Target, Mor transcription activator domain-containing protein from Sphingomonas: MRTRHAPDLVELIGEAAFVRLAEAFGGTRLYIPSKLDPDHEIVEAVGKDAAILLVERLAPDVIKVPLAREIRARHYRARNWSNARIARALQITESGVEKLFRRVPDDAKSSPQLDMFR

Starting nanobody, numbered sequentially like the target: QVQLVESGGGLVQAGASLRLSCAASGSTSDFVIHEAGWYRQAPGKQRELVAAIEVVIRITNYADSVKGRFTISRDRAKNMVYLQMNSLKPEDTAVYYCNFYTLLGSEFEDSWGQGTQVTVSS

Modelled complex:
């Protein structure tokens, strides 16, 4: 059953572009205009291809961009970022980062050496 | 694919400074930089992170061995990244590589320069 009523941004623009959107606009309301100039802040954040998809599928609209801390944390850890660095990026404590990784399902961690984050 | 060109390496004495620069060559493509950084590799060792910057939220990361001596910065308008290297030590001797981690289309990609040699004599 699909229970969500907001657009599924990951499905629409892909996880990579979604991470960029959340980094640039997370926690804010973002206006998606009917036409985007190449210099628009949305294009600068997510790239031309993802911006076109946002316009075609959502415009004109105002969307709430999630902070997406769990997806961002996984992305940063995949780049071998420390808890301290992740905490600074997400604007939470290192303890907050530890709690986020305890909530992440095991299938999001494919390395056996990292199993201690259960 | 983005082509990266490093410059600014050379031979210097301990205690000296160098400034490395990294430029995207032929960069007319619509890529978005997520992270830029400098890595180094000494003979017989693995490539290691020296300094990195995430360009939107401006989070920096430095290897413990270079903290307080090296500073990463960038010129957004020119897609240039710099590494200011102060108080150089012989153990800083390595080939230094520039890296851009970019969103191109729907996927992140790493692009690497060919490297610039830094040699610090005692």
């Amino acid at each position: 059953m699909r229970t969500r009523h907001a657009p599924d941004l990951v499905e629409l623009i892909g996880e990579a572009a979604f991470v960029r959107l959340a980094e640039a606009f997370g926690g804010t309301r973002l206006y998606i205009p009917s036409k985007l100039d190449p210099d628009h802040e949305i294009v600068e954040a997510v790239g031309k291809d993802a911006a076109i998809l946002l316009v075609e599928r959502l415009a004109p609209d105002v969307i709430k961009v999630p902070l997406a801390r769990e997806i961002r944390a996984r992305h940063y850890r995949a780049r071998n970022w420390s808890n301290a660095r992740i905490a600074r990026a997400l604007q939470i404590t290192e303890s907050g980062v530890e709690k986020l990784f305890r909530r992440v399902p095991d299938d999001a961690k494919s390395s056996p050496q990292l199993d201690m984050f259960r | 694919q983005v082509q990266l060109v490093e410059s600014g390496g050379g031979l210097v004495q301990a205690g000296a400074s160098l400034r490395l620069s990294c430029a995207a060559s032929g960069s007319t493509s619509d890529f978005v930089i997520h992270e830029a950084g400098w890595y180094r590799q000494a003979p017989g060792k693995q490539r290691e992170l020296v300094a990195a910057i995430e360009v939107v939220i401006r989070i920096t990361n430095y290897a413990d061995s270079v903290k307080g001596r090296f500073t990463i910065s960038r010129d957004r308008a020119k897609n240039m990244v710099y590494l200011q290297m102060n108080s150089l030590k012989p153990e800083d001797t390595a080939v230094y590589y520039c890296n851009f981690y970019t969103l191109l289309g729907s996927e992140f990609e790493d692009s690497w320069g060919q490297g610039t040699q830094v040699t610090v004599s005692s």

Nothing here was measured: the structures were predicted, and every statement about binding was inferred from them.

## Mutant 1

The binder received E to P at position 54 (CDR2) and F to L at position 108 (CDR3). E54 had touched target W81, and F108 had rested against target A16, R20 and H75. The mutant ranked worse than the starting design, which remained the baseline. It could not be placed reliably on the target, and either proline's backbone constraint or the lost ring could have been responsible.

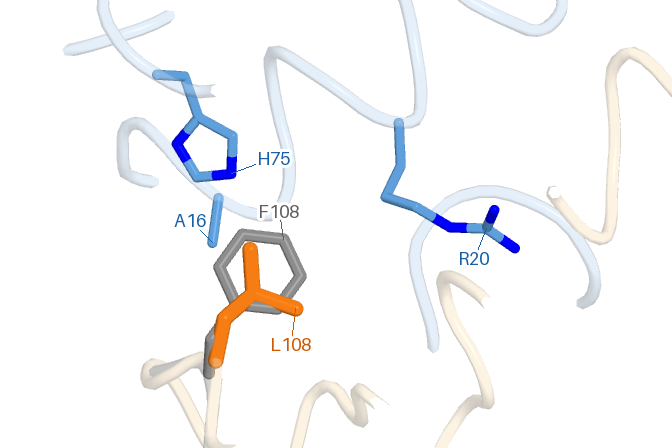
F to L at position 108 near A16, R20 and H75, with the old side chain gray, the new one orange and target residues blue. Each close-up shows one of several predicted models, with close polar atoms joined by dashes; the description keeps to bonds found in a majority of the models.

## Mutant 2

Y to K at position 101 (CDR3) replaced a ring lying against target H75 and R79. Predicted affinity fell, and the mutation was dropped. The binding mode became uncertain, perhaps because lysine brought a positive charge close to R79.

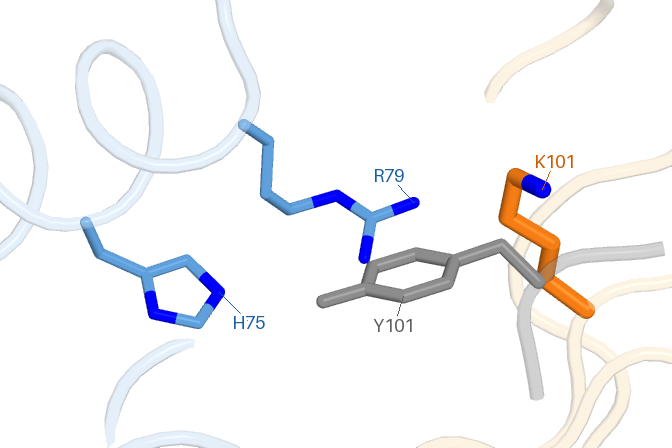
Y to K at position 101, with target H75 and R79.

## Mutant 3

The mutation was H to N at position 34 (CDR1), where histidine had touched target R20 and E23 and hydrogen-bonded to E23. Predicted affinity rose sharply, making this the baseline. N34 contacted and hydrogen-bonded to R20, while binder F108 gained contact with target V19. The small amide probably suited the arginine, whose hydrogen bonds its oxygen can accept.

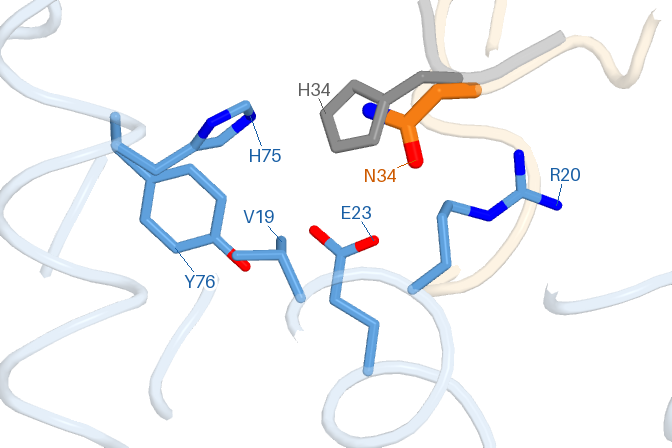
H to N at position 34, with target V19, R20, E23, H75 and Y76.

## Mutant 4

I to L at position 59 accompanied N to K at position 61, both in CDR2. I59 had contacted target R88 and A89, and N61 target R85. The pair ranked far worse and was discarded. No dependable pose emerged. Repulsion between lysine and R85 was plausible, although neither mutation was isolated.

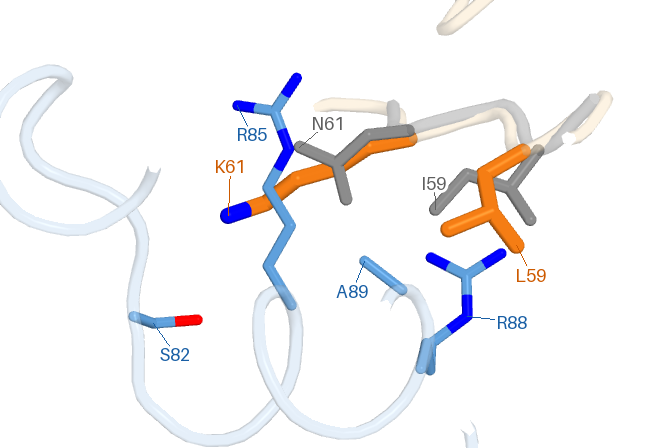
I to L at position 59 and N to K at position 61, overlaid on the baseline pose, with target S82, R85, R88 and A89.

## Mutant 5

I to E at position 59 put an acid where isoleucine had met target R88 and A89. It was predicted to destabilize the complex and was not kept. E59 formed a salt bridge with R88, but the A89 contact disappeared, as did binder T60's backbone hydrogen bond to R88. The new ion pair apparently did not repay those losses.

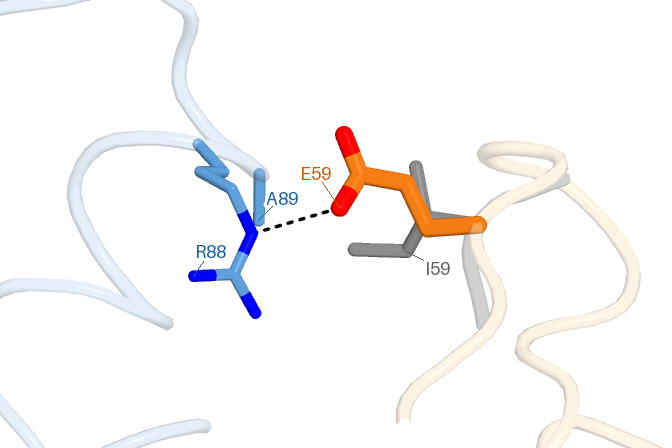
I to E at position 59, with target R88 and A89.

## Mutant 6

E to W at position 35 (CDR1) replaced a glutamate that formed salt bridges with target R79 and R85. Predicted affinity dropped steeply, so E35 stayed. The mutant lacked a trustworthy pose, probably because a bulky, neutral ring could not pair with the arginines.

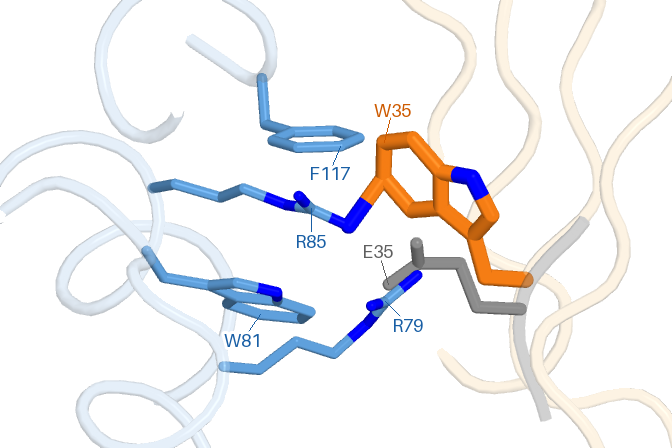
E to W at position 35, with target R79, W81, R85 and F117.

## Mutant 7

A to G at position 52 (CDR2) removed a methyl group that only grazed target R85. The mutant ranked worse and was set aside. G52 made no consistent contact, and binder E35 and E54 both lost salt bridges to R85. E35 now touched target W81, E54 lay near the like-charged target E23, and F108 left target V19. Alanine may have helped hold its neighbors in place.

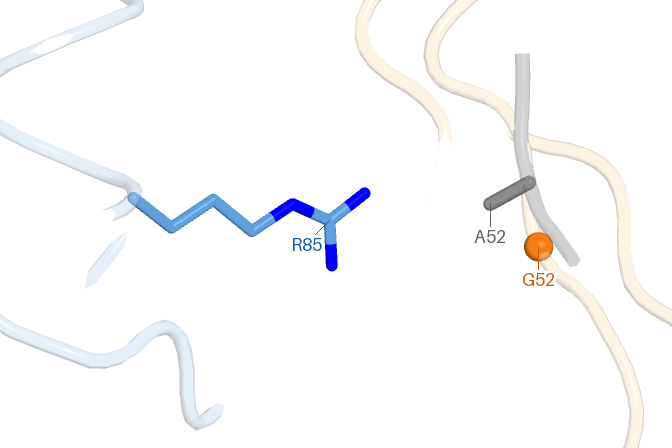
A to G at position 52, with target R85.

## Mutant 8

In I to E at position 57 (CDR2), the outgoing side chain had lain against target E23 and A89. The mutation was predicted to destabilize the complex severely and was rejected. No clear binding mode remained, consistent with a nonpolar contact being traded for repulsion from E23.

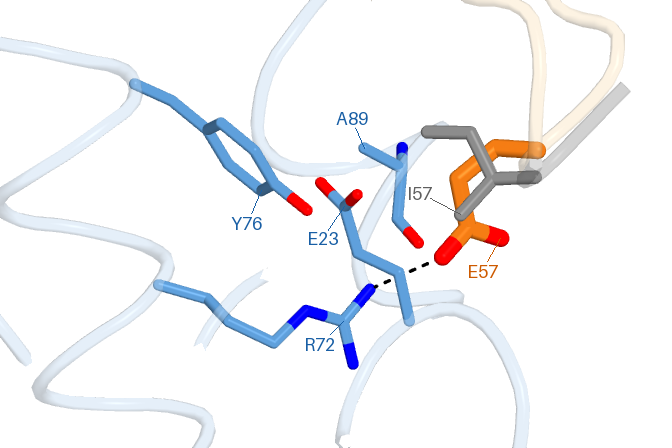
I to E at position 57, with target E23, R72, Y76 and A89.

## Mutant 9

T to F at position 60 (CDR2) altered the residue whose backbone hydrogen-bonded to target R88. Predicted affinity fell substantially, and T60 was retained. F60 made no lasting contact, while binder V32 lost target R20 and binder I59 lost target A89. The large ring may have displaced the loop, which would explain how a side-chain mutation broke a backbone bond.

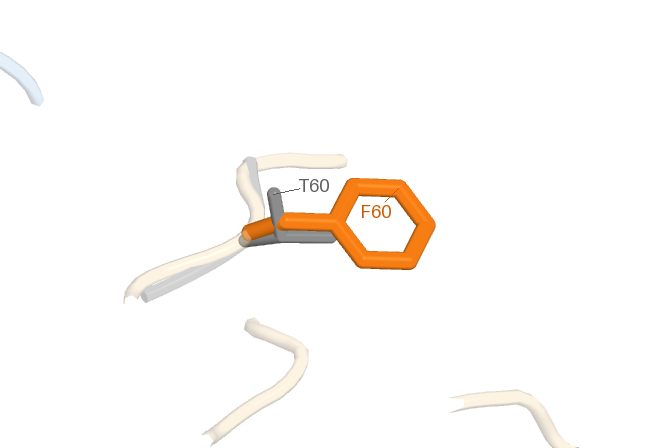
T to F at position 60, with no target residue near enough to draw.

## Mutant 10

V to I at position 56 (CDR2) enlarged a side chain nestled against target R20, E23 and A24. This mutant ranked better and became the baseline. I56 kept those contacts and reached target A45, although F108 lost target V19. The extra carbon probably filled spare room while preserving valine's branched shape.

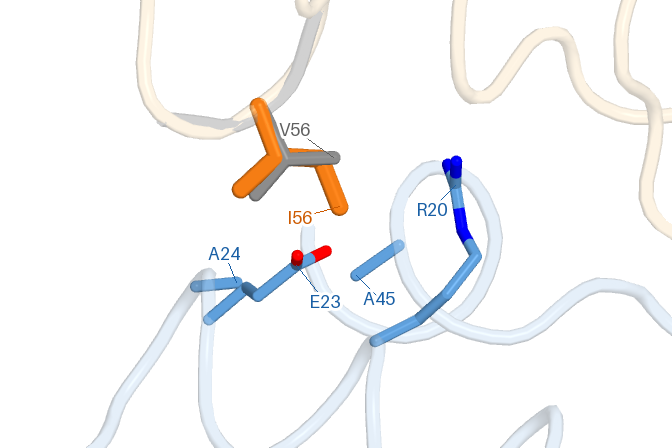
V to I at position 56, with target R20, E23, A24 and A45.

## Mutant 11

S to D at position 29 was paired with E to D at position 35, both in CDR1. S29 had no regular target contact, whereas E35 bridged target R79 and R85. Predicted affinity fell markedly, and neither was kept. D29 also stayed clear of the target, and D35 paired only with R79. Binder Y101 gained a hydrogen bond to target H75, but N61 lost target R85 and L103 lost target A16. Aspartate was probably too short to span both arginines, though an effect of D29 could not be excluded.

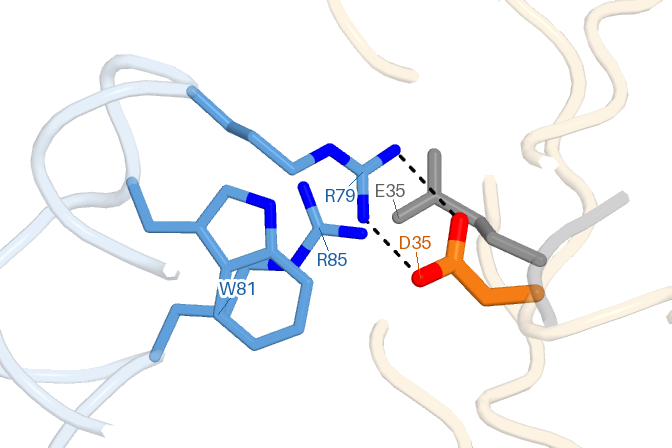
E to D at position 35, with target R79, W81 and R85.

## Mutant 12

CDR3 received L to P at position 103 and D to N at position 110. L103 had covered target A16, A17 and V46, and D110 had formed a salt bridge with target R79. The mutant ranked worse, leaving the baseline unchanged. P103 touched only target G47, N110 merely brushed R79, and binder Y101 lost target H75. Both the lost nonpolar contacts and the lost charge could have contributed.

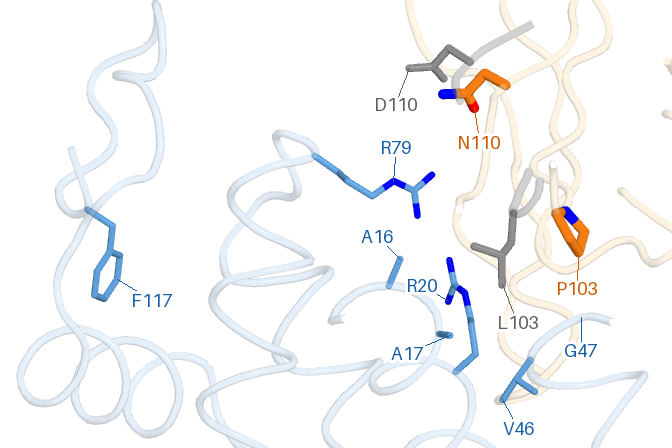
L to P at position 103 and D to N at position 110, with target A16, A17, R20, V46, G47, R79 and F117.

## Mutant 13

N to W at position 61 came with D to P at position 110. N61 had touched target R85, and D110 had paired with target R79. The combination was predicted to destabilize the complex greatly and was discarded. Its placement was unreliable, possibly through crowding by tryptophan, loss of the salt bridge or strain from proline.

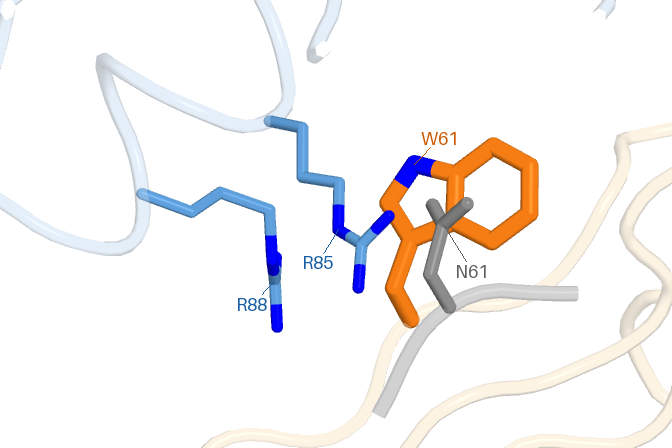
N to W at position 61, with target R85 and R88.

## Mutant 14

The mutations were I to L at positions 57 and 59. I57 had contacted target E23 and A89, and I59 target R88 and A89. Predicted affinity rose, and both entered the baseline. L57 kept the same partners, while L59 touched only A89. Binder E54 lost its salt bridge to target R85 and lay near target E23, and L103 lost target A16. These contacts did not explain the gain, but leucine's acceptance at 59 cast suspicion on K61 in mutant 4.

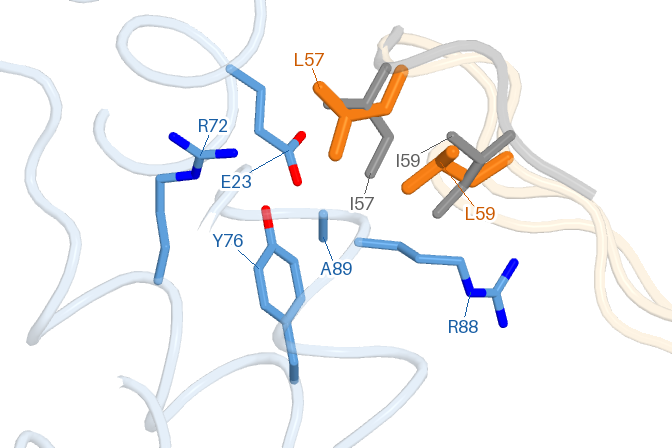
I to L at positions 57 and 59, with target E23, R72, Y76, R88 and A89.

## Mutant 15

E to A at position 54 was combined with F to N at position 108. E54 had touched target W81 while sitting near the like-charged target E23, and F108 had contacted target A16, R20 and H75. The pair was predicted to stabilize the complex and was carried forward. A54 kept the W81 contact, whereas N108 only skimmed A16 and H75. Binder N34 regained close contact with R20, and L103 shifted from R20 to A16. Relief of repulsion may have helped, but neither mutation was tested alone.

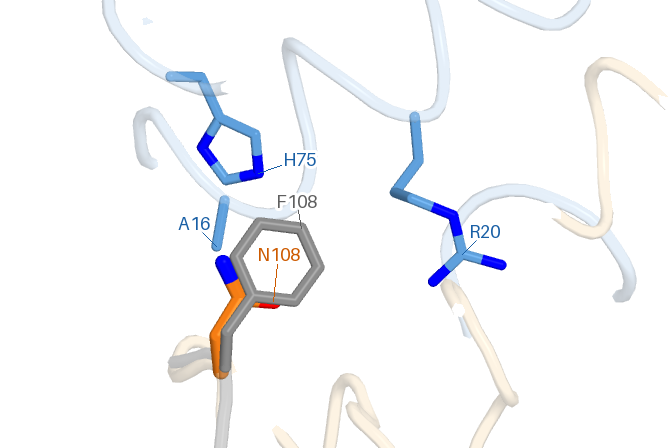
F to N at position 108, with target A16, R20 and H75.

## Mutant 16

L to I at position 59 restored the original residue where leucine now touched target R88 and A89. Predicted affinity hardly moved, and L59 stayed. I59 made the same contacts, suggesting that either branching pattern fitted.

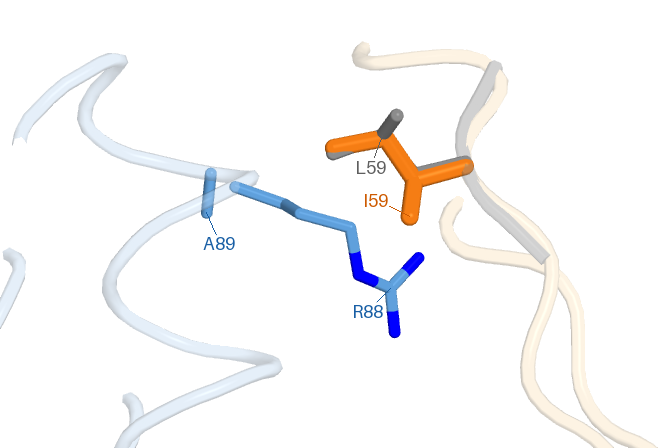
L to I at position 59, with target R88 and A89.

## Mutant 17

E to F at position 35 replaced the glutamate that bridged target R79 and R85 and touched target W81. The mutant ranked far worse and was dropped. As with tryptophan, no credible pose was found, suggesting that an aromatic ring could not substitute for the charge.

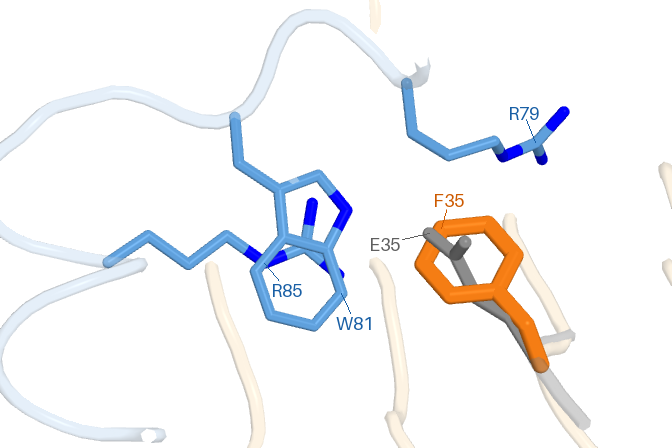
E to F at position 35, overlaid on the baseline pose, with target R79, W81 and R85.

## Mutant 18

I to M at position 33 (CDR1) accompanied L to I at position 57. I33 had no persistent target contact, and L57 lay against target E23 and A89. The ranking was essentially unchanged, so the baseline stood. M33 likewise made no steady contact, and I57 kept leucine's partners, suggesting that both swaps were tolerated.

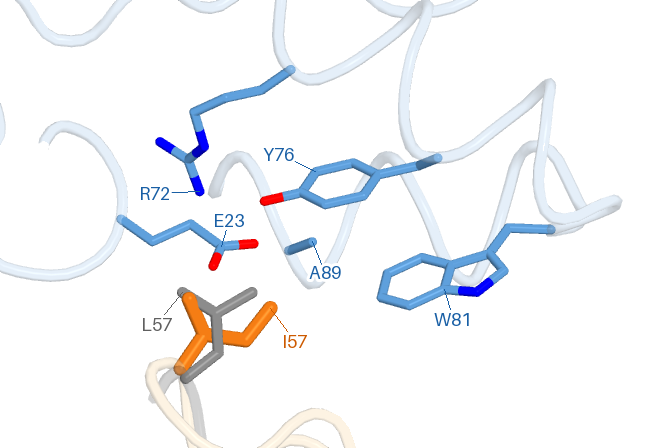
L to I at position 57, with target E23, R72, Y76, W81 and A89.

## Final design and target preferences

Mutant 15 was the best design overall, ranking far better than the start with a confidently predicted interface. It carried N34, A54, I56, L57, L59 and N108.

Final sequence: QVQLVESGGGLVQAGASLRLSCAASGSTSDFVINEAGWYRQAPGKQRELVAAIAVILRLTNYADSVKGRFTISRDRAKNMVYLQMNSLKPEDTAVYYCNFYTLLGSENEDSWGQGTQVTVSS

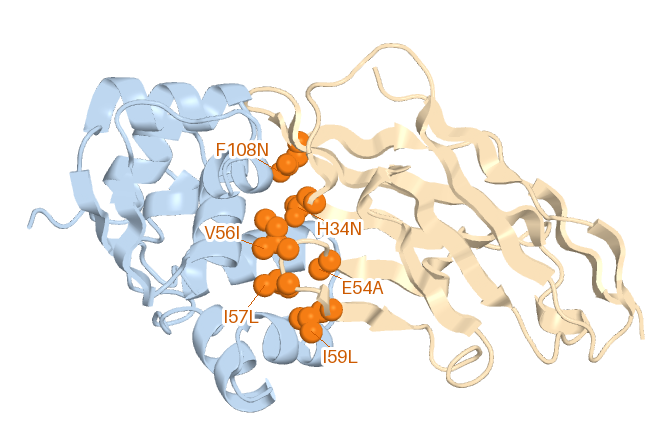
The final complex, with the target pale blue, the binder pale orange and side chains that differ from the start as orange spheres.

The predictions favored well-placed polar partners for the target's arginines: a small amide at binder position 34 for R20, glutamate at 35 to reach both R79 and R85, and probably aspartate at 110 for R79. They also favored branched nonpolar side chains in CDR2, with isoleucine at 56 against target R20, E23, A24 and A45, and either leucine or isoleucine at 57 and 59 around target A89.

Binder Y101 against target R79, T60 with its backbone bond to target R88, and A52 were best left alone. Evidence for L103 on target A16, A17 and V46, for N61 beside target R85, and for A54 and N108 came only from paired mutations.

The predictions disfavored aromatic rings at 35 or 60, acids at 57 or 59, glycine at 52 and lysine at 101. Less certainly, they argued against aspartate at 35, lysine or tryptophan at 61, and proline at 54, 103 or 110.